# Design review: a nanobody against UPF0225 protein A3750_17175

The target is UPF0225 protein A3750_17175 from Gammaproteobacteria, possibly a single domain of it. The binder is a 123-residue nanobody (VHH).

Target sequence: MQSDLCPCGSNTLYSKCCGPIHLGAADAETAEALMRSRYCAFVKMDSGYLIRSWHESTRPSKLTLDATNWIGLKIKSTHKGLPADLEGWVEFVARYKIDGRAHRLKENSYFKKENGTWFYVSAVES

Starting nanobody: EVQLVESGGGLVQPGGSLRLSCAASGFLFFMYLMSWVRQAPGKGLEWIGVIAPNGKTKYNPSLKSLVTISRDNSKNTLYLQMNSLRAEDTATYYCARAKLTRRDLSKFYMDIWGQGTTVTVSS

A model of the two together, with the target as the first chain:
């Protein structure tokens, strides 16, 4: 069923893609995997996951999500962010609607790996 | 359409205080660093400071005692509080959406700018 596919666009089931990462049963092994998991957390309005996957240097103390209608994610490129790296960049486009109007979030996101765990830090200049 | 609209500028006496607002629309405000920049008449741009989604700030050292930057993510609004204003603080004040620079993650790049609001400090 289409509702069982991971929202991140991997063409695999949520239960075998971002789901285990959200539950803490698996770690995101790459910056891209973390980025995909965070996109899915926005889709599912899981603010707790977004906060705990956020690097302390930029992490908000609380996060209230709007009921944003996310409609797609596409990974454009990656730089570093492999399992052996300590930093990674993921360029992506996420599409969403507000008040019936489509918008695009195009971003180059920077990630850091600390003590074996990837964290989102901030948007960076492409 | 991504927009940043500043307001709250005007005439203020020396020693006075003023609070500027910047209303953001068309993007996910809570995900971005935001910044204030000013331009005095006939001068170049002067960075004031930046604020992260979590409220942490970094200021231009020469302006640190004058300004406080804050944000309300639930209202998509950025603020600049200015105190003890002097004639040299007369400028157009811009809000901007910011990102880290690629080469130096301690520095900032502003990709979207507002039209500015003018502050005049005069007796």
């Amino acid at each position: 069923m289409q509702s069982d596919l991971c929202p991140c666009g991997s063409n695999t089931l949520y239960s075998k893609c971002c789901g285990p990462i959200h539950l803490g049963a698996a770690d995101a092994e790459t910056a891209e995997a973390l980025m995909r998991s965070r996109y899915c957390a926005f889709v599912k309005m899981d603010s707790g996951y977004l906060i705990r996957s956020w690097h302390e240097s930029t992490r908000p103390s609380k996060l209230t999500l709007d009921a944003t209608n996310w409609i797609g994610l596409k990974i454009k490129s990656t730089h570093k962010g492999l399992p052996a790296d300590l930093e990674g960049w993921v360029e992506f486009v996420a599409r969403y609607k507000i008040d019936g109007r489509a918008h695009r979030l195009k971003e180059n996101s920077y990630f850091k790996k600390e003590n074996g765990t990837w964290f989102y830090v901030s948007a960076v200049e492409s | 359409e991504v927009q940043l609209v500043e307001s709250g500028g005007g005439l203020v006496q020396p020693g006075g205080s003023l609070r500027l607002s910047c209303a953001a629309s068309g993007f996910l405000f809570f995900m971005y660093l935001m910044s204030w920049v000013r331009q005095a008449p006939g001068k170049g741009l002067e960075w004031i400071g930046v604020i992260a989604p979590n409220g942490k700030t970094k200021y231009n050292p020469s302006l640190k005692s004058l300004v406080t930057i804050s944000r309300d993510n639930s209202k998509n609004t950025l603020y600049l509080q200015m105190n003890s204003l002097r004639a040299e603080d007369t400028a157009t004040y811009y809000c901007a959406r910011a990102k880290l620079t690629r080469r130096d993650l301690s520095k900032f790049y502003m990709d979207i700018w507002g039209q500015g609001t003018t502050v005049t400090v005069s007796s």

The site spans a hydrophobic patch around target Phe42 and Trp54, a loop around Thr58, and the strand and tail from Ser122 to Glu125. Initially, the binder's CDR1 covers the patch, CDR2 meets the loop, and CDR3 lies along the strand. Numbering is sequential along each chain and follows no antibody scheme.

All structures here are computed, so every effect on binding is a prediction, not a measurement. Each mutant is compared with the parent sequence, meaning the best design up to that point.

## The CDR2 loop contact and the CDR3 strand pairing

With p.Asn54Asp + p.Leu105Ile, predicted affinity decreases. In the parent sequence, binder Asn54 hydrogen-bonds to the backbone of target Ser57 and rests against Thr58 and Arg59, while binder Leu105 meets target Tyr110. Aspartate lacks the amide's hydrogen-bond donor, which may matter, but the mutant cannot be placed reliably and either mutation could be responsible.

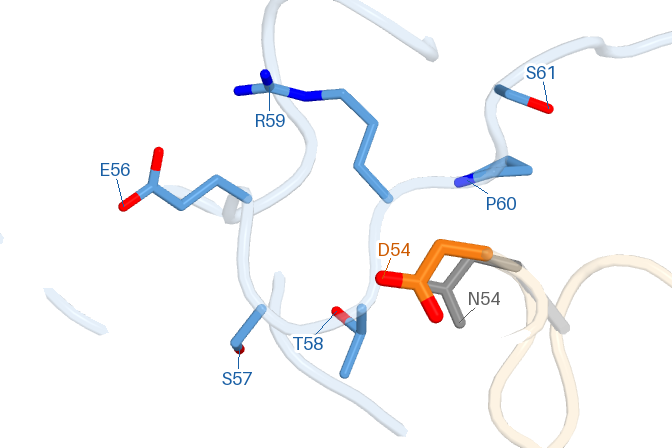
Binder p.Asn54Asp near target Ser57, Thr58 and Arg59, with the old side chain gray, the new one orange and target residues blue. These views use one predicted model apiece and draw its polar contacts as dashes; the text counts only contacts that most of the models share.

The CDR3 pair p.Lys99Trp + p.Arg102Lys is predicted to weaken binding. Binder Lys99 lies against target Ala123 and Val124, and binder Arg102 makes a backbone hydrogen bond to target Glu125. The mutant has no dependable modeled position. A rigid indole may fit poorly where flexible lysine sits, though its effect is not isolated.

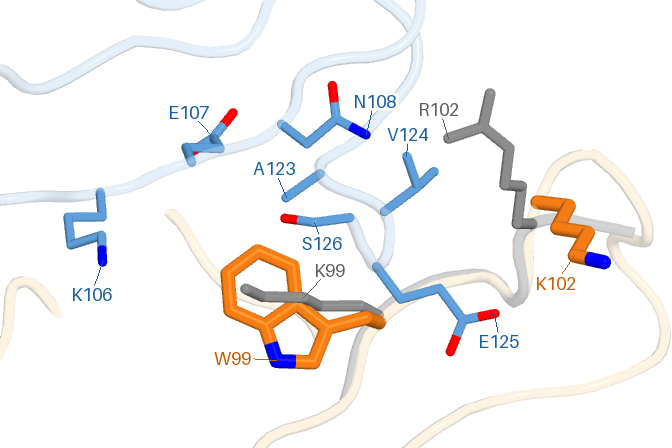
Binder p.Lys99Trp + p.Arg102Lys beside target Ala123, Val124 and Glu125.

The mutant p.Thr101Asp + p.Arg102Pro comes out behind in the prediction. Binder Thr101 only grazes target Val124 and Glu125. Aspartate could repel that glutamate, while proline removes the backbone NH at binder position 102 and constrains the loop. Both ideas are inferences, since the mutant's placement is uncertain.

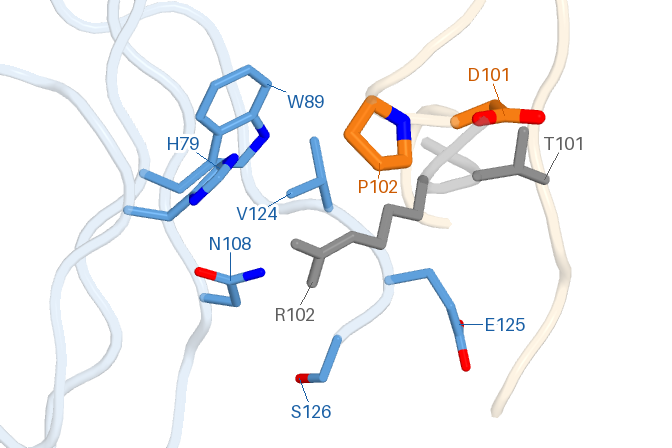
Binder p.Thr101Asp + p.Arg102Pro near target Val124, Glu125 and Ser126.

For p.Leu100Arg, predicted affinity is lower. Binder Leu100 nestles against target Ser122 and Val124, and its main chain pairs with that of target Ala123 and Glu125. No clear binding mode emerges for the mutant. A long, charged side chain probably suits this close strand pairing less well than leucine.

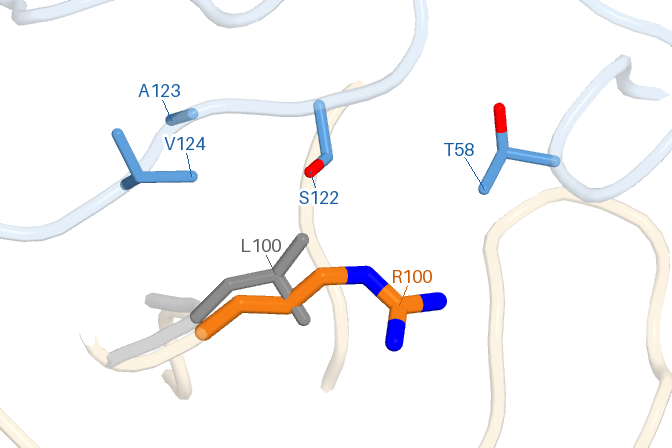
Binder p.Leu100Arg beside target Ser122, Ala123 and Val124.

## CDR1 and CDR3 along the target's strands

Predicted affinity is essentially unchanged by p.Tyr32Gly. Binder Tyr32, in CDR1, only brushes target Leu105 and Glu107, and glycine makes no lasting contact. The ring appears to contribute little in this background, and the parent sequence keeps its tyrosine.

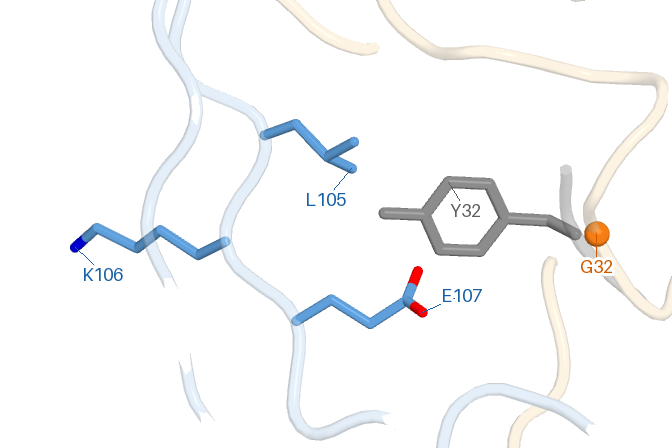
Binder p.Tyr32Gly near target Leu105, Lys106 and Glu107.

With p.Leu100Glu, predicted affinity decreases. The model no longer settles on an arrangement, so the fate of leucine's contacts with target Ser122 and Val124 is unknown. Since both charges fare poorly here, a need for nonpolar packing is the likelier explanation than any one charge repulsion.

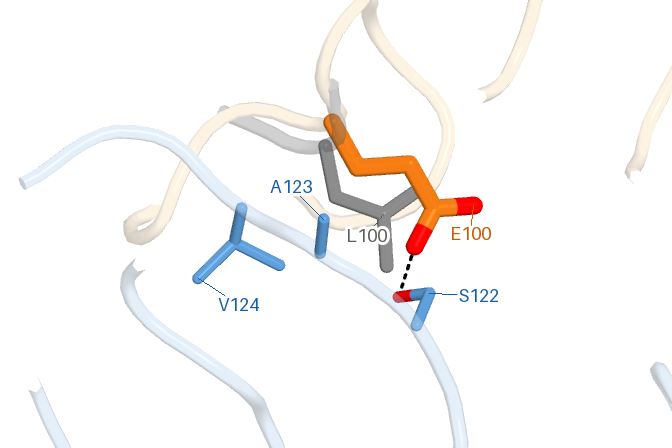
Binder p.Leu100Glu beside target Ser122, Ala123 and Val124.

## The aromatic patch and the neighboring loop

The CDR1 pair p.Gly26Tyr + p.Met31Tyr is predicted to strengthen binding. Binder Gly26 hardly reaches target Tyr96, whereas Tyr26 makes a backbone hydrogen bond to it. Binder Tyr31 keeps methionine's contacts with target Phe42, Trp54 and Tyr120, adds packing against Glu107, and hydrogen-bonds to Glu107 and Tyr120. Both mutations enter the parent sequence, although this comparison cannot divide the credit.

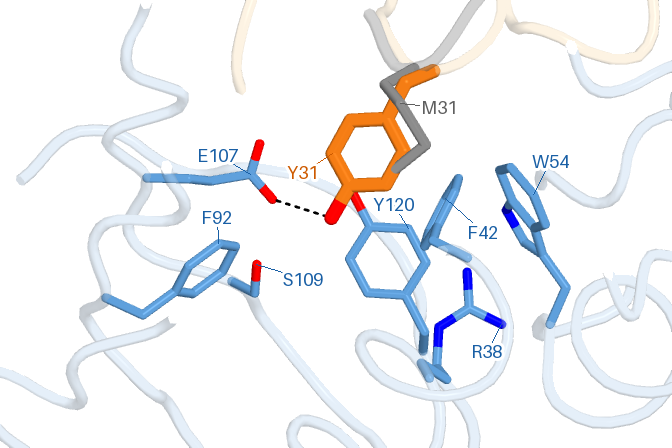
Binder p.Met31Tyr among target Phe42, Trp54, Glu107 and Tyr120.

The mutant p.Asn54Trp + p.Leu105Trp comes out far behind in the prediction and has no trustworthy docked structure. It replaces the binder's small amide, bonded to target Ser57, and its leucine, seated on target Tyr110. Either site may lack room for an indole.

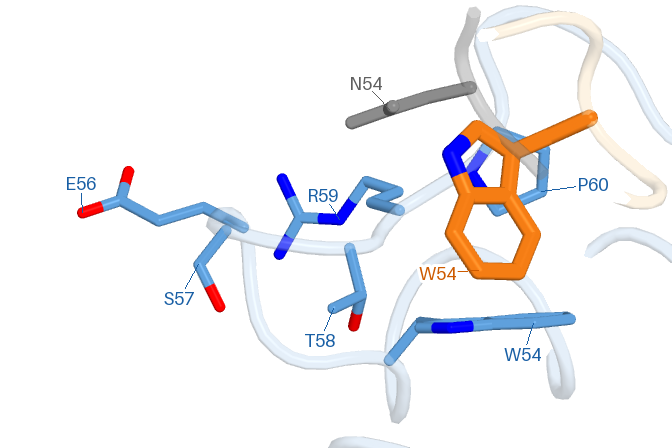
Binder p.Asn54Trp at the target loop containing Glu56, Ser57 and Thr58.

## Around target Glu125 and Glu107

Predicted affinity is lower for p.Arg102Leu + p.Tyr109Phe. Binder Leu102 keeps the backbone hydrogen bond to target Glu125 and adds packing there, and binder Phe109 leans on that glutamate as tyrosine does. Elsewhere, the bond between binder Tyr26 and target Tyr96 disappears. The local contacts do not explain the decline.

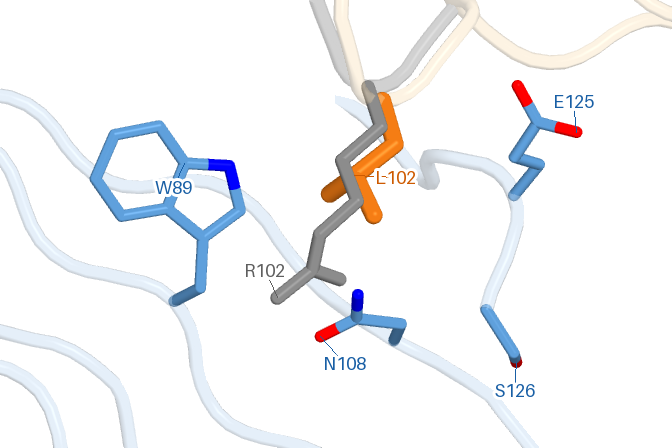
Binder p.Arg102Leu near target Trp89, Asn108 and Glu125.

The single mutation p.Tyr32Val is predicted to weaken binding. In the current parent sequence, binder Tyr32 hydrogen-bonds to target Glu107 and rests on Ala123. Valine holds neither contact, and binder Phe30 also loses its packing against target Trp54. Tyr32 is more engaged here than in the starting design, which may explain why glycine is tolerated there while valine is costly here.

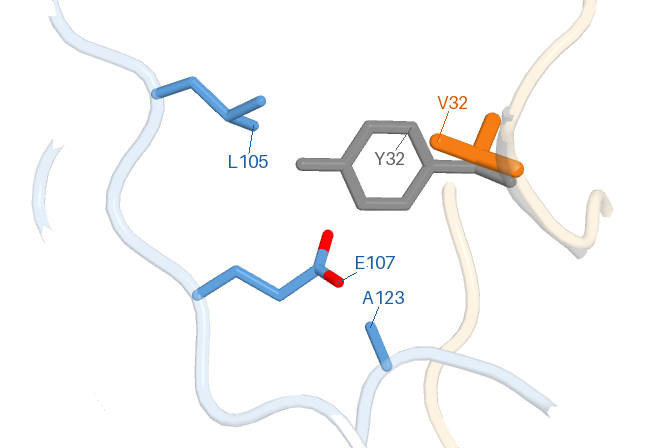
Binder p.Tyr32Val near target Leu105, Glu107 and Ala123.

With p.Leu33Phe + p.Arg102Pro, predicted affinity decreases. In CDR1, binder Leu33 only skims target Ser122, while Phe33 reaches target Thr58. Binder Pro102 sits against target Glu125 but loses the backbone hydrogen bond. That loss is a plausible cost, since proline cannot donate one, but the mutations are not separated.

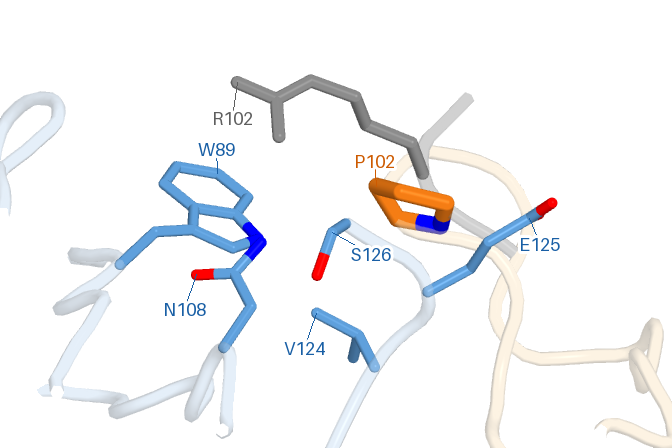
Binder p.Arg102Pro beside target Val124, Glu125 and Ser126.

## The CDR2 and CDR3 contact surfaces

Predicted affinity is far lower for p.Asn54Leu + p.Tyr109Arg. Leucine's side chain cannot reproduce the hydrogen bond from binder Asn54 to target Ser57, and arginine removes the binder ring lying on target Glu125. The complex is too uncertain to read, and any attraction between arginine and that glutamate apparently fails to compensate.

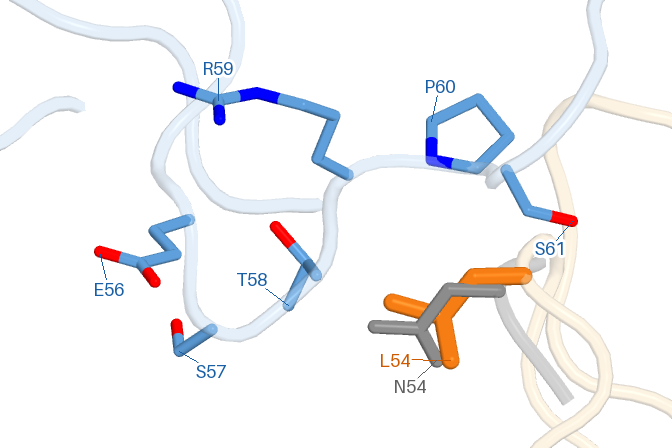
Binder p.Asn54Leu near target Glu56, Ser57 and Thr58.

The combination p.Pro53Tyr + p.Leu100Met is predicted to weaken binding greatly. Binder Pro53 has only glancing contact with target Trp54, Thr58 and Pro60, but may shape CDR2. Methionine replaces the branched leucine against target Ser122 and Val124 with a more flexible chain. Without a reliable model of the mutant complex, neither can be singled out.

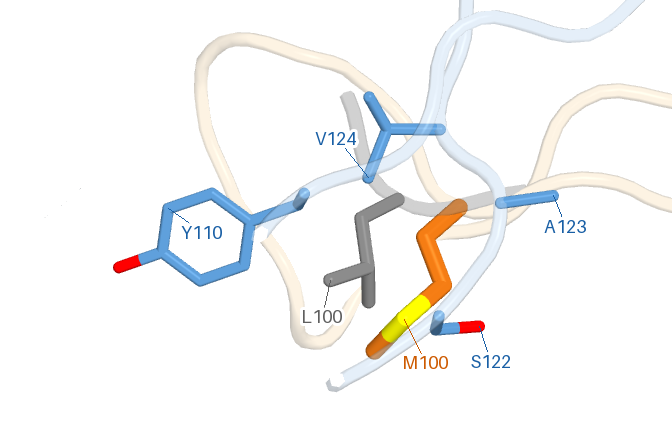
Binder p.Leu100Met beside target Tyr110, Ser122 and Val124.

## The CDR1 face and adjoining CDR3

The mutant p.Tyr31Asn + p.Tyr32His comes out behind in the prediction. Binder Asn31 retains only the packing against target Tyr120, and binder His32 scarcely reaches target Glu107 and Ala123. Binder Leu100 also loses its contact with target Ser122 and its backbone pairing with Ala123. Smaller, polar residues here seem to uncover the aromatic patch and loosen CDR3.

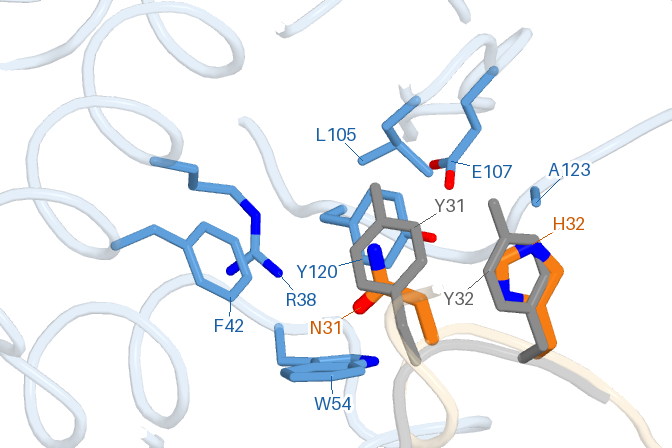
Binder p.Tyr31Asn + p.Tyr32His among target Phe42, Trp54, Glu107, Tyr120 and Ala123.

For p.Tyr31Met + p.Lys99Arg, predicted affinity is lower. Binder Met31 still covers the aromatic patch but lacks tyrosine's hydrogen bonds. Binder Arg99 keeps lysine's packing and adds a bond to the backbone of target Val124. However, binder Leu100 leaves target Ser122, and binder Arg102 loses its bond to target Glu125. A local gain may be outweighed by disturbance along the strand.

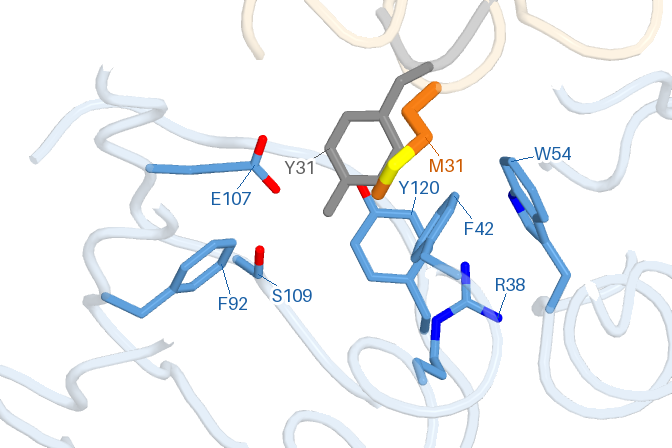
Binder p.Tyr31Met among target Phe42, Trp54, Glu107 and Tyr120.

With p.Leu33Phe + p.Thr101Ser, predicted affinity increases, and both mutations are carried forward. Binder Phe33 spans target Thr58 and Ser122, where leucine makes little contact. Binder Ser101 stays peripheral, while binder Arg102 gains packing against target Glu125. The larger ring plausibly fills a gap between loop and strand, although serine could help indirectly.

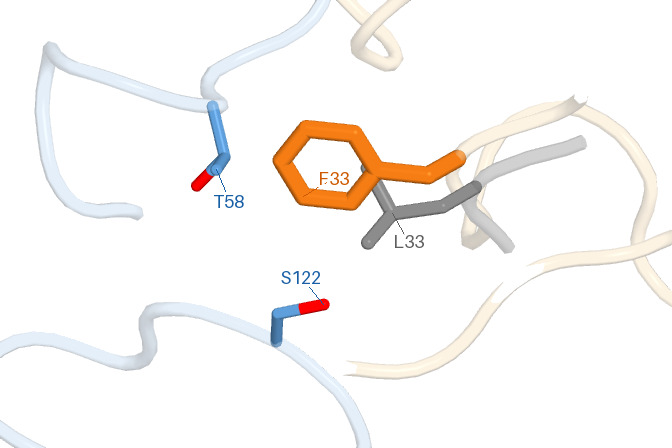
Binder p.Leu33Phe with target Thr58 and Ser122.

On its own, p.Tyr31Met comes out ahead in the prediction and joins the parent sequence. Binder Met31 keeps contact with target Phe42, Trp54 and Tyr120 while giving up the hydrogen bonds to Glu107 and Tyr120, and binder Lys99 gains packing against target Glu125. Flexible, nonpolar coverage therefore seems sufficient. This hints that p.Gly26Tyr drives the earlier gain and p.Lys99Arg the earlier loss, though the backgrounds differ.

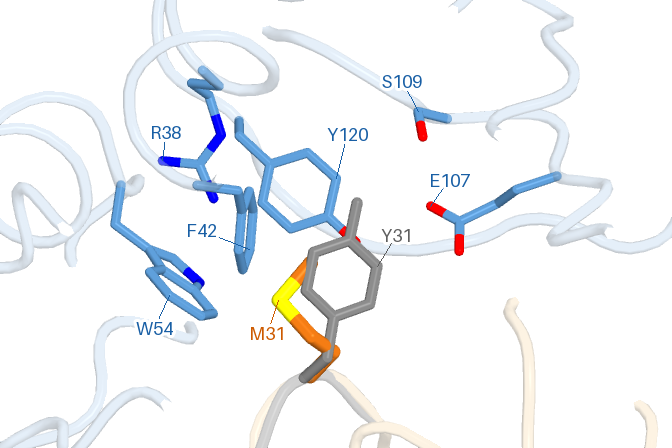
Binder p.Tyr31Met near target Arg38, Phe42, Trp54 and Tyr120.

## CDR3 at target Tyr110

Predicted affinity decreases sharply with p.Leu105Gly. Binder Leu105 lies against target Tyr110 and Val124, whereas glycine has no persistent contact. Binder Lys99 also loses target Glu125, and binder Leu100 loses target Ser122. The leucine probably both covers a hydrophobic surface and braces the rest of CDR3, and it stays in the parent sequence.

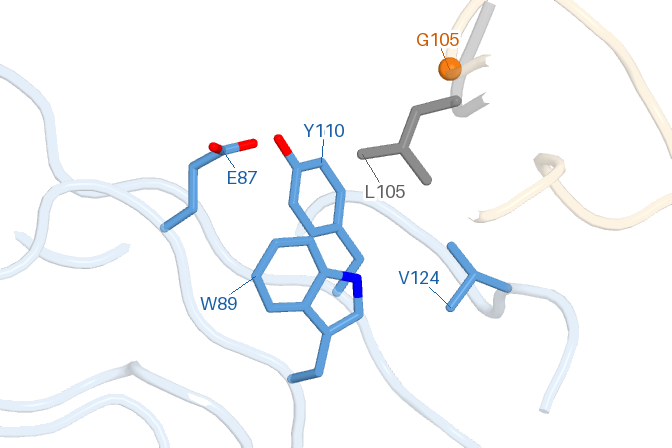
Binder p.Leu105Gly near target Trp89, Tyr110 and Val124.

## The interface as a whole

The top-ranked design differs from the start by p.Gly26Tyr + p.Leu33Phe + p.Thr101Ser, and its predicted affinity is far higher. Its interface is modeled with confidence.

Final nanobody: EVQLVESGGGLVQPGGSLRLSCAASYFLFFMYFMSWVRQAPGKGLEWIGVIAPNGKTKYNPSLKSLVTISRDNSKNTLYLQMNSLRAEDTATYYCARAKLSRRDLSKFYMDIWGQGTTVTVSS

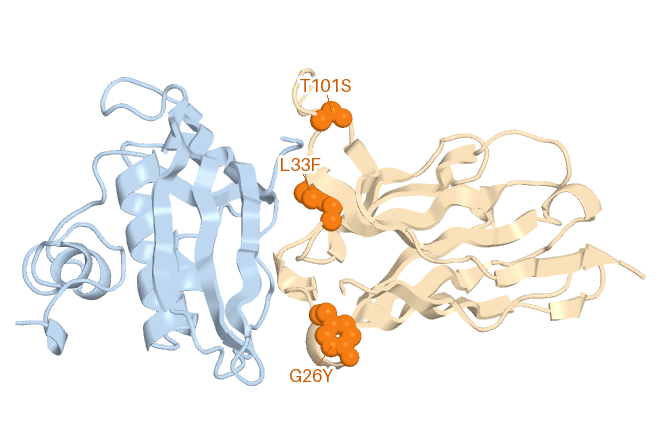
The whole final complex, with the target pale blue, the binder pale orange and side chains that differ from the start as orange spheres.

The predictions favor a hydrophobic CDR1, with binder Leu28, Phe30 and Met31 covering the patch around target Phe42. At binder position 31, methionine is preferred to tyrosine in the only direct comparison, despite making fewer polar contacts. Binder Tyr32 supplies a hydrogen bond to target Glu107, and binder Phe33 bridges target Thr58 and Ser122. Support for binder Tyr26, Phe33 and Ser101 comes only from paired mutations.

In CDR2, the predictions favor a small amide at binder position 54, bonded to the backbone of target Glu56 and Ser57, although every replacement there comes with a second mutation. In CDR3, they favor nonpolar leucines at binder positions 100 and 105 and a backbone free to pair with target Ala123 and Glu125, with binder Lys99, Arg102 and Tyr109 lying along the target's tail.

The clearest changes to avoid, by prediction, are charge at binder position 100 and loss of the side chain at 105. Paired mutants also argue against proline at binder position 102, smaller polar residues at 31 and 32, and acidic or bulky hydrophobic residues at 54.